The target is a MarR family transcriptional regulator from Thermofilum pendens.

Target sequence: MMLDSAALLHETVVHISSVLSSLGLPRTSAVILAFLYVAGRPLDCAEISRSTGYSRSSISQAMKHLEAQRLVLRIKHGRRGLYKPSLRLSHLLVELYARTLEGARARLRRLREDVRDDVRLAELEEELGAALRVVGRE

Starting binder sequence: MTETEKQLKEAIKEAEKVIEEARKNPDISLAELLKKFLEIMNKYDDLAALVVFIEFLKFSKERLKNK

Computed backbone of the complex, before any changes:
């Protein structure tokens, strides 16, 4: 990989991380995932720390969160774990979008407990439900 | 032209067509729009899929402002 390609790789990481953040991932998690996708191979936390500039403790916290959400896989390699994304990027985008829709519907259902029999709120919930069925969540 | 570049151009063209059709039919639902964009995304590689998804997000946000 050539050094003048580093600017292109950085720009790609920025674009991916921006989309992931807009879909609800914490900033650190979004950047780490974006870098894993761009790298195209499993990385350990030291490599990620050097590449992102985040501290080892920030990366450890973010990785724990990402593992709990099943968004990264940990692979043992000697003493250190390596990490890779659990999903193709396209599937991750759909997964995070689906989670956003689920959250919006949950909040809407709570609002409808207080604002009952509103036709516009009922139509919005139906629209969210239809979108969730498209992504296989219902 | 590289395979990646070809995929990107074809995917963008399909997405633009869906957007144009959706502008002519303001009653199209979010679910219908999402389905069309997902069909495009599933045909192409991850970079093209990312760009198509970004276009979907931009367009869906634009529609909410105009409703």
């Amino acid at each position: 990989m050539m050094l003048d390609s580093a600017a292109l790789l950085h720009e790609t990481v920025v674009h991916i991380s921006s989309v992931l953040s807009s879909l609800g991932l914490p900033r650190t998690s979004a950047v780490i995932l974006a870098f894993l996708y761009v790298a195209g191979r499993p990385l350990d936390c030291a490599e990620i720390s050097r590449s992102t500039g985040y501290s080892r403790s920030s990366i450890s916290q973010a990785m724990k969160h990402l593992e709990a959400q099943r968004l990264v896989l940990r692979i043992k390699h000697g003493r250190r774990g390596l990490y890779k994304p659990s999903l193709r990027l396209s599937h991750l985008l759909v997964e995070l979008y689906a989670r956003t829709l689920e959250g919006a519907r949950a909040r809407l259902r709570r609002l409808r407990e207080d604002v009952r029999d509103d036709v516009r709120l009922a139509e919005l919930e139906e629209e969210l439900g239809a979108a969730l069925r498209v992504v296989g969540r219902e | 032209m590289t395979e990646t570049e070809k995929q990107l151009k074809e995917a963008i063209k399909e997405a633009e067509k869906v957007i144009e059709e959706a502008r002519k039919n303001p009653d199209i639902s979010l679910a219908e729009l999402l389905k069309k964009f997902l069909e495009i995304m599933n045909k192409y590689d991850d970079l093209a899929a990312l760009v198509v998804f970004i276009e979907f997000l931009k367009f869906s946000k634009e529609r909410l402002k105009n409703k």

Nothing here is measured in a lab: the structures and the effect of every mutation are computed predictions.

Round 1 puts p.Asp46Trp into the binder's third helix and gives a far poorer predicted binder. Asp46 forms a salt bridge with target Arg88 and lies against target Leu89, hydrogen bonding to its backbone. With tryptophan, the binder cannot be placed reliably on the target. A bulky indole presumably cannot stand in for a small, charged hydrogen bond acceptor. The starting design remains the parent sequence.

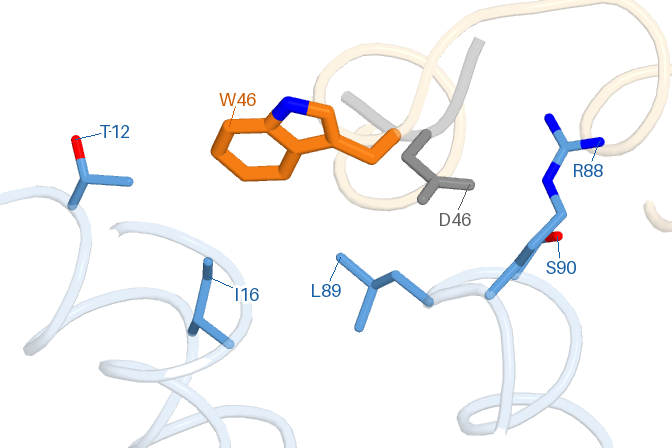
Binder p.Asp46Trp beside target Arg88, Leu89 and Ser90, with the old side chain gray, the new one orange and target residues blue. Only one of the repeated predictions is pictured each time, with dashes for its possible hydrogen bonds; a bond that most other predictions lack is treated as absent in the text.

Round 2 pairs p.Ala31Pro with p.Met41Phe in helix 2, and the result is a much poorer predicted binder. Ala31 rests on target Ala130, while Met41 only grazes target Ser90 and Val94. The variant has no dependable placement. Proline may distort the helix, or phenylalanine may crowd the interface, but the two effects cannot be separated.

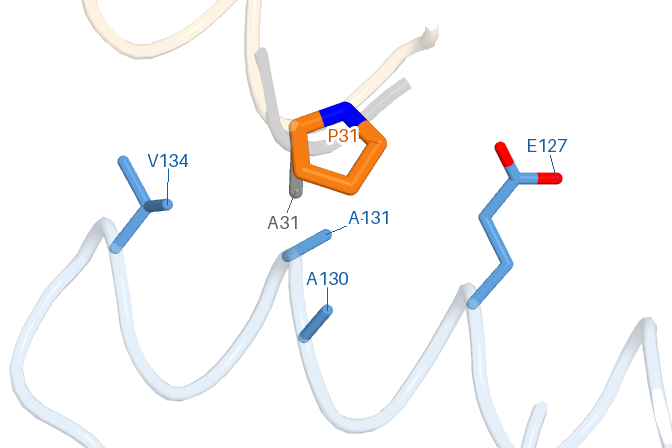
Binder p.Ala31Pro facing target Glu127, Ala130, Ala131 and Val134.

In round 3, p.Lys58Glu makes a better predicted binder. Neither side chain at this helix 3 position keeps any contact with the target. Elsewhere, binder Asp46 gains a hydrogen bond to the backbone of target Ser90, though the contacts do not show how a charge reversal brings that about. This variant becomes the parent sequence.

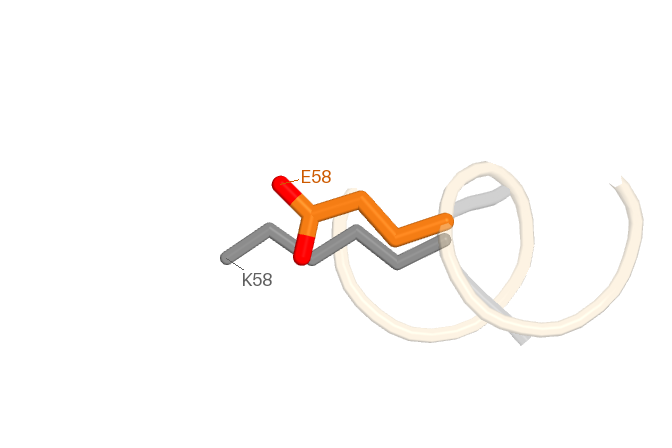
Binder p.Lys58Glu, with no target residue near enough to draw.

Round 4 combines p.Leu34Trp and p.Leu57Tyr, yielding a far poorer predicted binder. Leu34, in helix 2, nestles among target Tyr97, Ala131, Val134 and Val135, and Leu57 meets the same tyrosine from helix 3. No trustworthy arrangement emerges for the variant, perhaps because one or both aromatics are too large for surfaces that accommodate leucine.

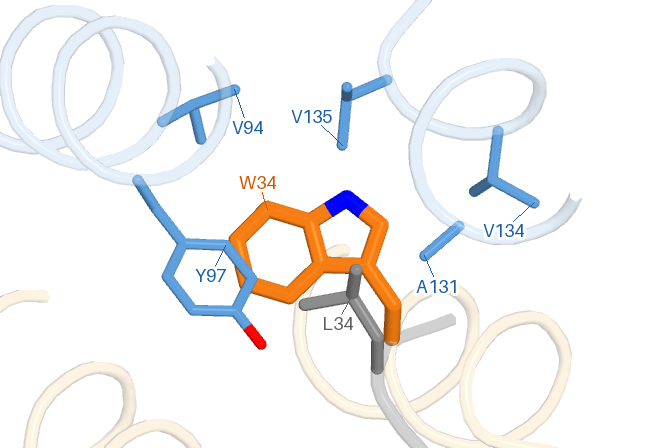
Binder p.Leu34Trp among target Tyr97, Ala131, Val134 and Val135.

With p.Leu34Val and p.Leu50Trp, round 5 produces a much poorer predicted binder. The shorter Val34 keeps target Tyr97 and Val134 but loses Ala131 and Val135. In helix 3, Trp50 retains target Ile16 and Val19 while trading Leu93 for His15 and Leu89, and binder Leu38 picks up target Val94. An underfilled site at 34, excess bulk at 50, or both could be responsible.

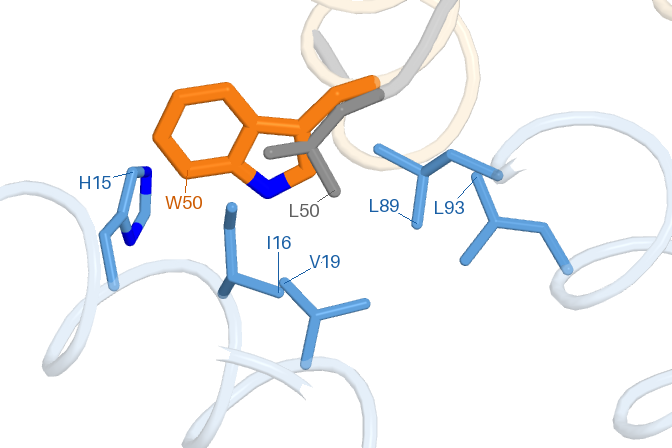
Binder p.Leu50Trp beside target His15, Ile16, Val19, Leu89 and Leu93.

Round 6 tries p.Leu34Met with p.Leu38Val, and the variant is a far poorer predicted binder. Leu38 sits one turn beyond Leu34, lightly brushing target Val94, Val134 and Val135. Both replacements are hydrophobic, yet the binder's position becomes uncertain, which suggests that this patch depends on side chain shape as well as greasiness.

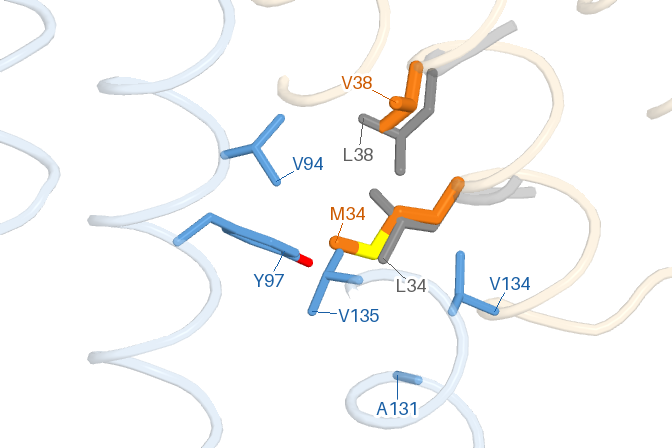
Binder p.Leu34Met and p.Leu38Val against target Val94, Tyr97, Val134 and Val135.

Round 7 brings p.Leu30Ala and p.Ala31Ser to helix 2, making a much poorer predicted binder. Leu30 leans on target Glu127 and Ala131, whereas Ala30 holds neither. Ser31 keeps target Ala130 and adds Ala131. Binder Tyr44 gains a backbone hydrogen bond to target Arg88, and binder Leu50 loses target Leu93. Truncating Leu30 is a plausible cause, though a hydroxyl against two alanines may also be costly.

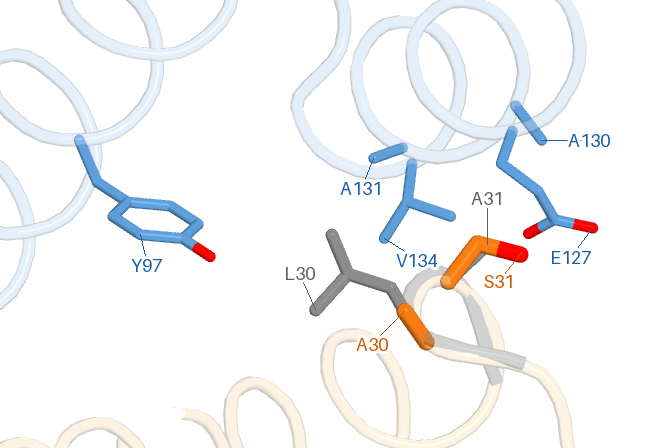
Binder p.Leu30Ala and p.Ala31Ser near target Glu127, Ala130 and Ala131.

Round 8 introduces p.Glu16Lys and p.Leu50Ala, which together give a better predicted binder. Position 16, in helix 1, has no lasting target contact before or after. Ala50 gives up target Ile16, Val19 and Leu93 for Leu89 and Ser90. Binder Phe53 exchanges target Leu23 for Val94, binder Ile54 gains target Leu93, and binder Asp46 now rests against target Arg88 without the salt bridge. The smaller side chain may let helix 3 settle more snugly, although the charge change could contribute. Both mutations enter the parent sequence.

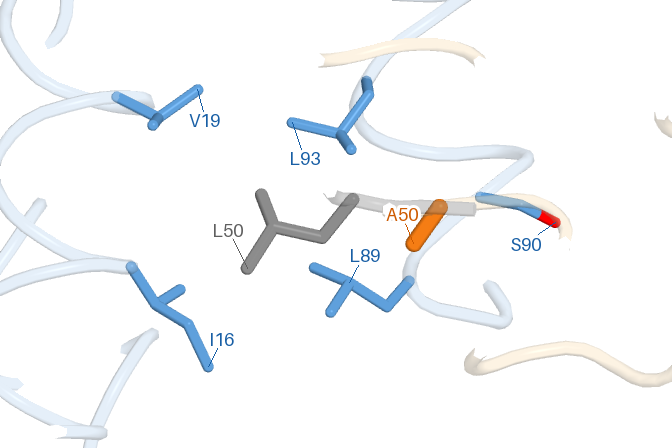
Binder p.Leu50Ala with target Ile16, Val19, Leu89, Ser90 and Leu93.

In round 9, p.Ala49Leu alone results in a far poorer predicted binder. Ala49, in helix 3, just skims target Ser90, and the leucine variant finds no convincing placement. So light a contact need not mean spare room: the helix probably passes too close to the target here for a larger side chain.

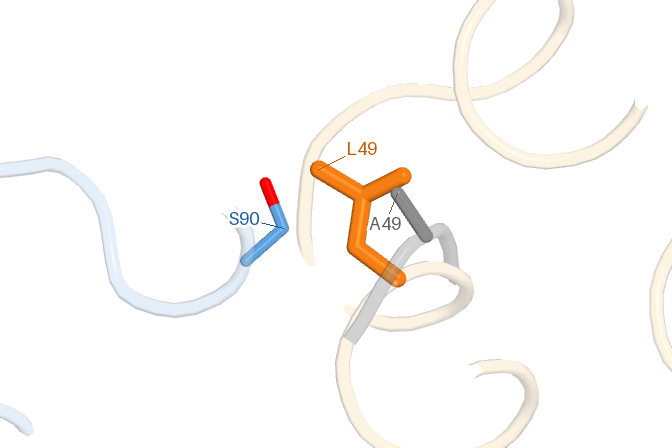
Binder p.Ala49Leu by target Ser90, with the variant overlaid on the parent's pose.

Round 10 couples p.Ala49Trp to p.Phe56Lys, and out comes a much poorer predicted binder. In the parent, Ala49 borders target Ser90 and Phe56 lies against target Tyr97; the variant cannot be positioned with confidence. Bulk at 49 could suffice, given round 9, but replacing the tyrosine's aromatic partner with a charged chain may add to the damage.

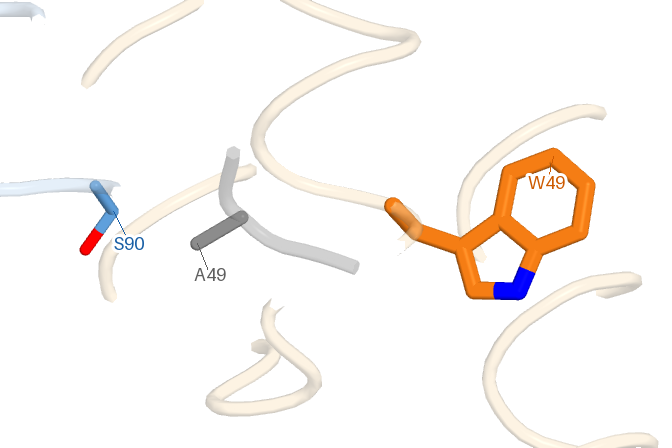
Binder p.Ala49Trp by target Ser90, superimposed on the parent's pose.

The mutations of round 11, p.Leu30Pro and p.Ala49His, make a far poorer predicted binder. Leu30 contacts target Glu127 and Ala131 and has a backbone hydrogen bond to that glutamate. The variant's placement is unresolved. Proline lacks an amide hydrogen to donate, and histidine puts a ring next to target Ser90, so either might be at fault.

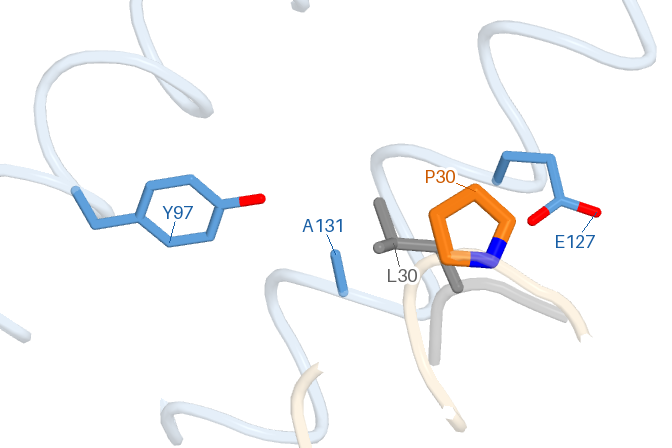
Binder p.Leu30Pro near target Tyr97, Glu127 and Ala131.

Round 12 tests p.Lys35Ala, which gives about as good a predicted binder as the parent sequence. Lysine and alanine alike make only glancing contact with target Val134, so this helix 2 side chain seems to contribute little. Lys35 stays.

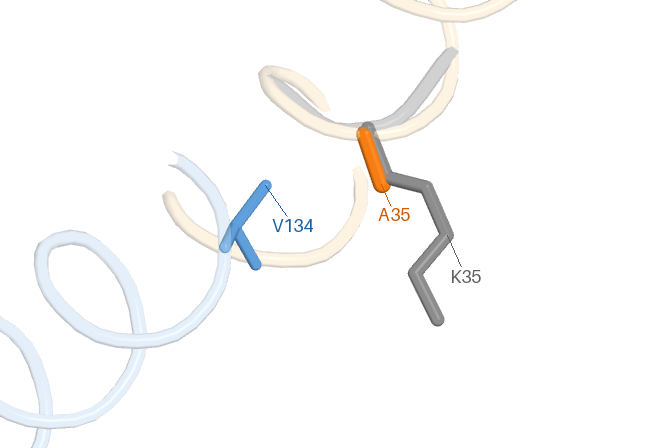
Binder p.Lys35Ala next to target Val134.

Round 13 joins p.Leu34Ile with p.Ala49Ile, for a much poorer predicted binder. Ile34 keeps target Tyr97, Ala131 and Val134 but loses Val135, while Ile49 presses on target Leu89 and Ser90. The binder shifts, bringing its Thr4 to target Leu8 and its Glu5 to target Met2 and the Leu3 backbone. Binder Asp46 loses target Arg88 and its hydrogen bonds to the Leu89 and Ser90 backbone. Ile49 may be prying the aspartate away, although Ile34 could share the blame.

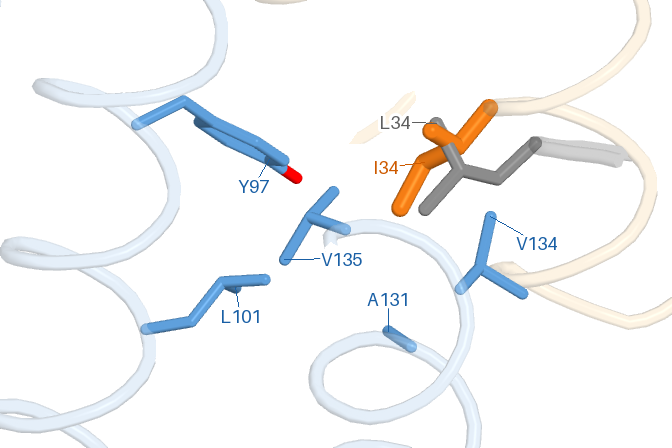
Binder p.Leu34Ile among target Tyr97, Leu101, Ala131, Val134 and Val135.

In round 14, p.Ala15Val and p.Glu55Tyr leave a comparable predicted binder. These positions, in helices 1 and 3, make no persistent target contact in either form, which fits the outcome. Neither mutation is kept.

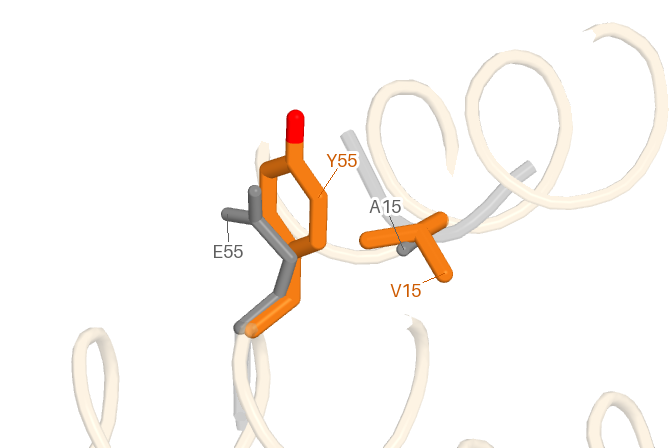
Binder p.Ala15Val and p.Glu55Tyr, with no target residue within drawing range.

Round 15 makes p.Ser29Thr, and the variant is neither a clearly better nor a clearly poorer predicted binder. In the loop before helix 2, Ser29 has no regular target partner, while Thr29 grazes target Glu127. Binder Asp46 regains its salt bridge with target Arg88, apparently to little benefit. The parent sequence stands.

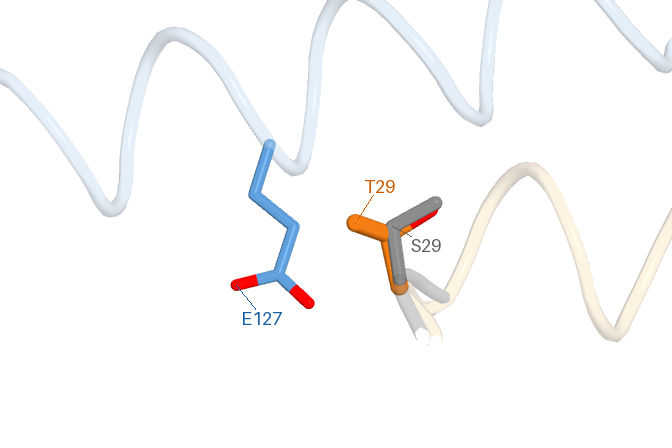
Binder p.Ser29Thr beside target Glu127.

Round 16 applies p.Asp46Tyr and p.Ala50Val, producing a far poorer predicted binder. In the parent, Asp46 touches target Arg88 and hydrogen bonds to the backbone of target Leu89 and Ser90 and to the serine's side chain, with Ala50 tucked against the same leucine and serine. The variant has no reliable binding geometry. Loss of the carboxylate would agree with round 1, though the branched valine may also crowd the site.

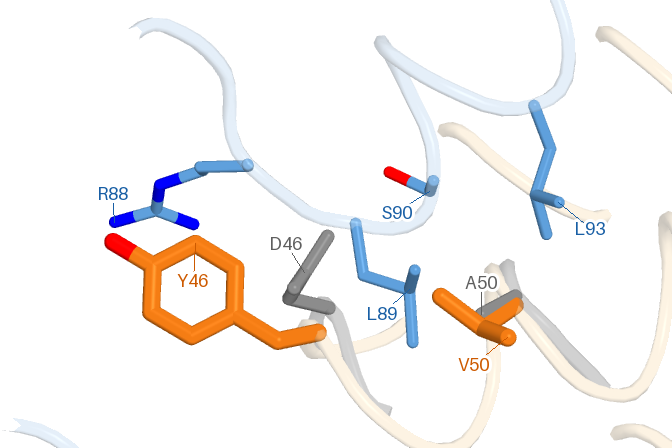
Binder p.Asp46Tyr and p.Ala50Val overlaid on the parent's pose, with target Arg88, Leu89, Ser90 and Leu93.

Round 17 combines p.Val51Asn with p.Glu58Gly and gives a better predicted binder. Neither helix 3 position consistently touches the target before or after, so the contacts do not explain the gain, and neither mutation can be credited alone. Both are carried forward.

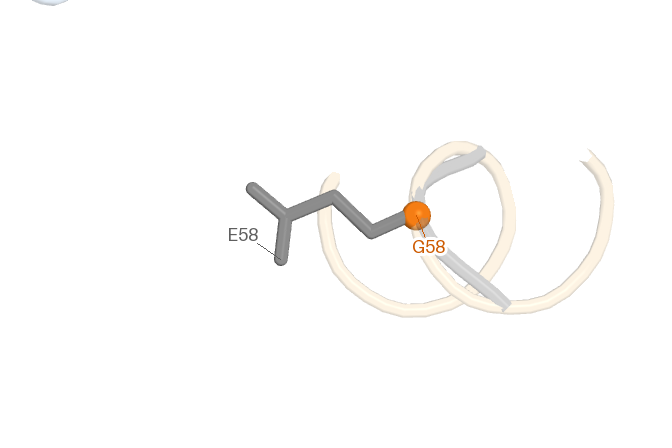
Binder p.Glu58Gly, with no target residue close enough to show.

The round 17 design is the best overall, a far better predicted binder than the start, with a confidently modelled interface. Relative to the start it carries p.Glu16Lys, p.Leu50Ala, p.Val51Asn and p.Lys58Gly.

Final binder sequence: MTETEKQLKEAIKEAKKVIEEARKNPDISLAELLKKFLEIMNKYDDLAAANVFIEFLGFSKERLKNK

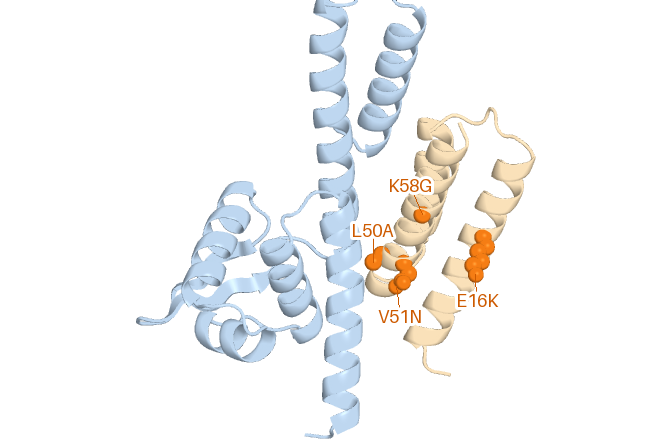
The whole final complex, with the target pale blue, the binder pale orange and side chains that differ from the start as orange spheres.

Against this target, the predictions favor a hydrophobic face built from two helices, with a polar anchor beside it. That anchor is binder Asp46, a compact hydrogen bond acceptor for target Leu89 and Ser90; its salt bridge to target Arg88 appears dispensable. On helix 2, they favor Leu30 against target Glu127 and Ala131, a small Ala31 against target Ala130, and Leu34 among target Tyr97, Ala131, Val134 and Val135, with binder Leu38 alongside. Every design replacing Leu34 fares much worse, though each carries a second mutation.

On helix 3, the predictions favor alanine at 49 and, less certainly, at 50, where the binder passes target Leu89 and Ser90. Large hydrophobic residues follow: binder Phe53, Phe56 and Leu57 gather around target Tyr97, and binder Ile54 covers target Val19 and Leu93, although positions 53 and 54 are never varied. The clearest things to avoid are an aromatic at 46 and added bulk at 49, with proline at 30 or 31 suspect from paired mutations only. Positions outside the interface also deserve exploring: some changes there are neutral, but replacing Lys58 helps the predictions for reasons the contacts do not reveal.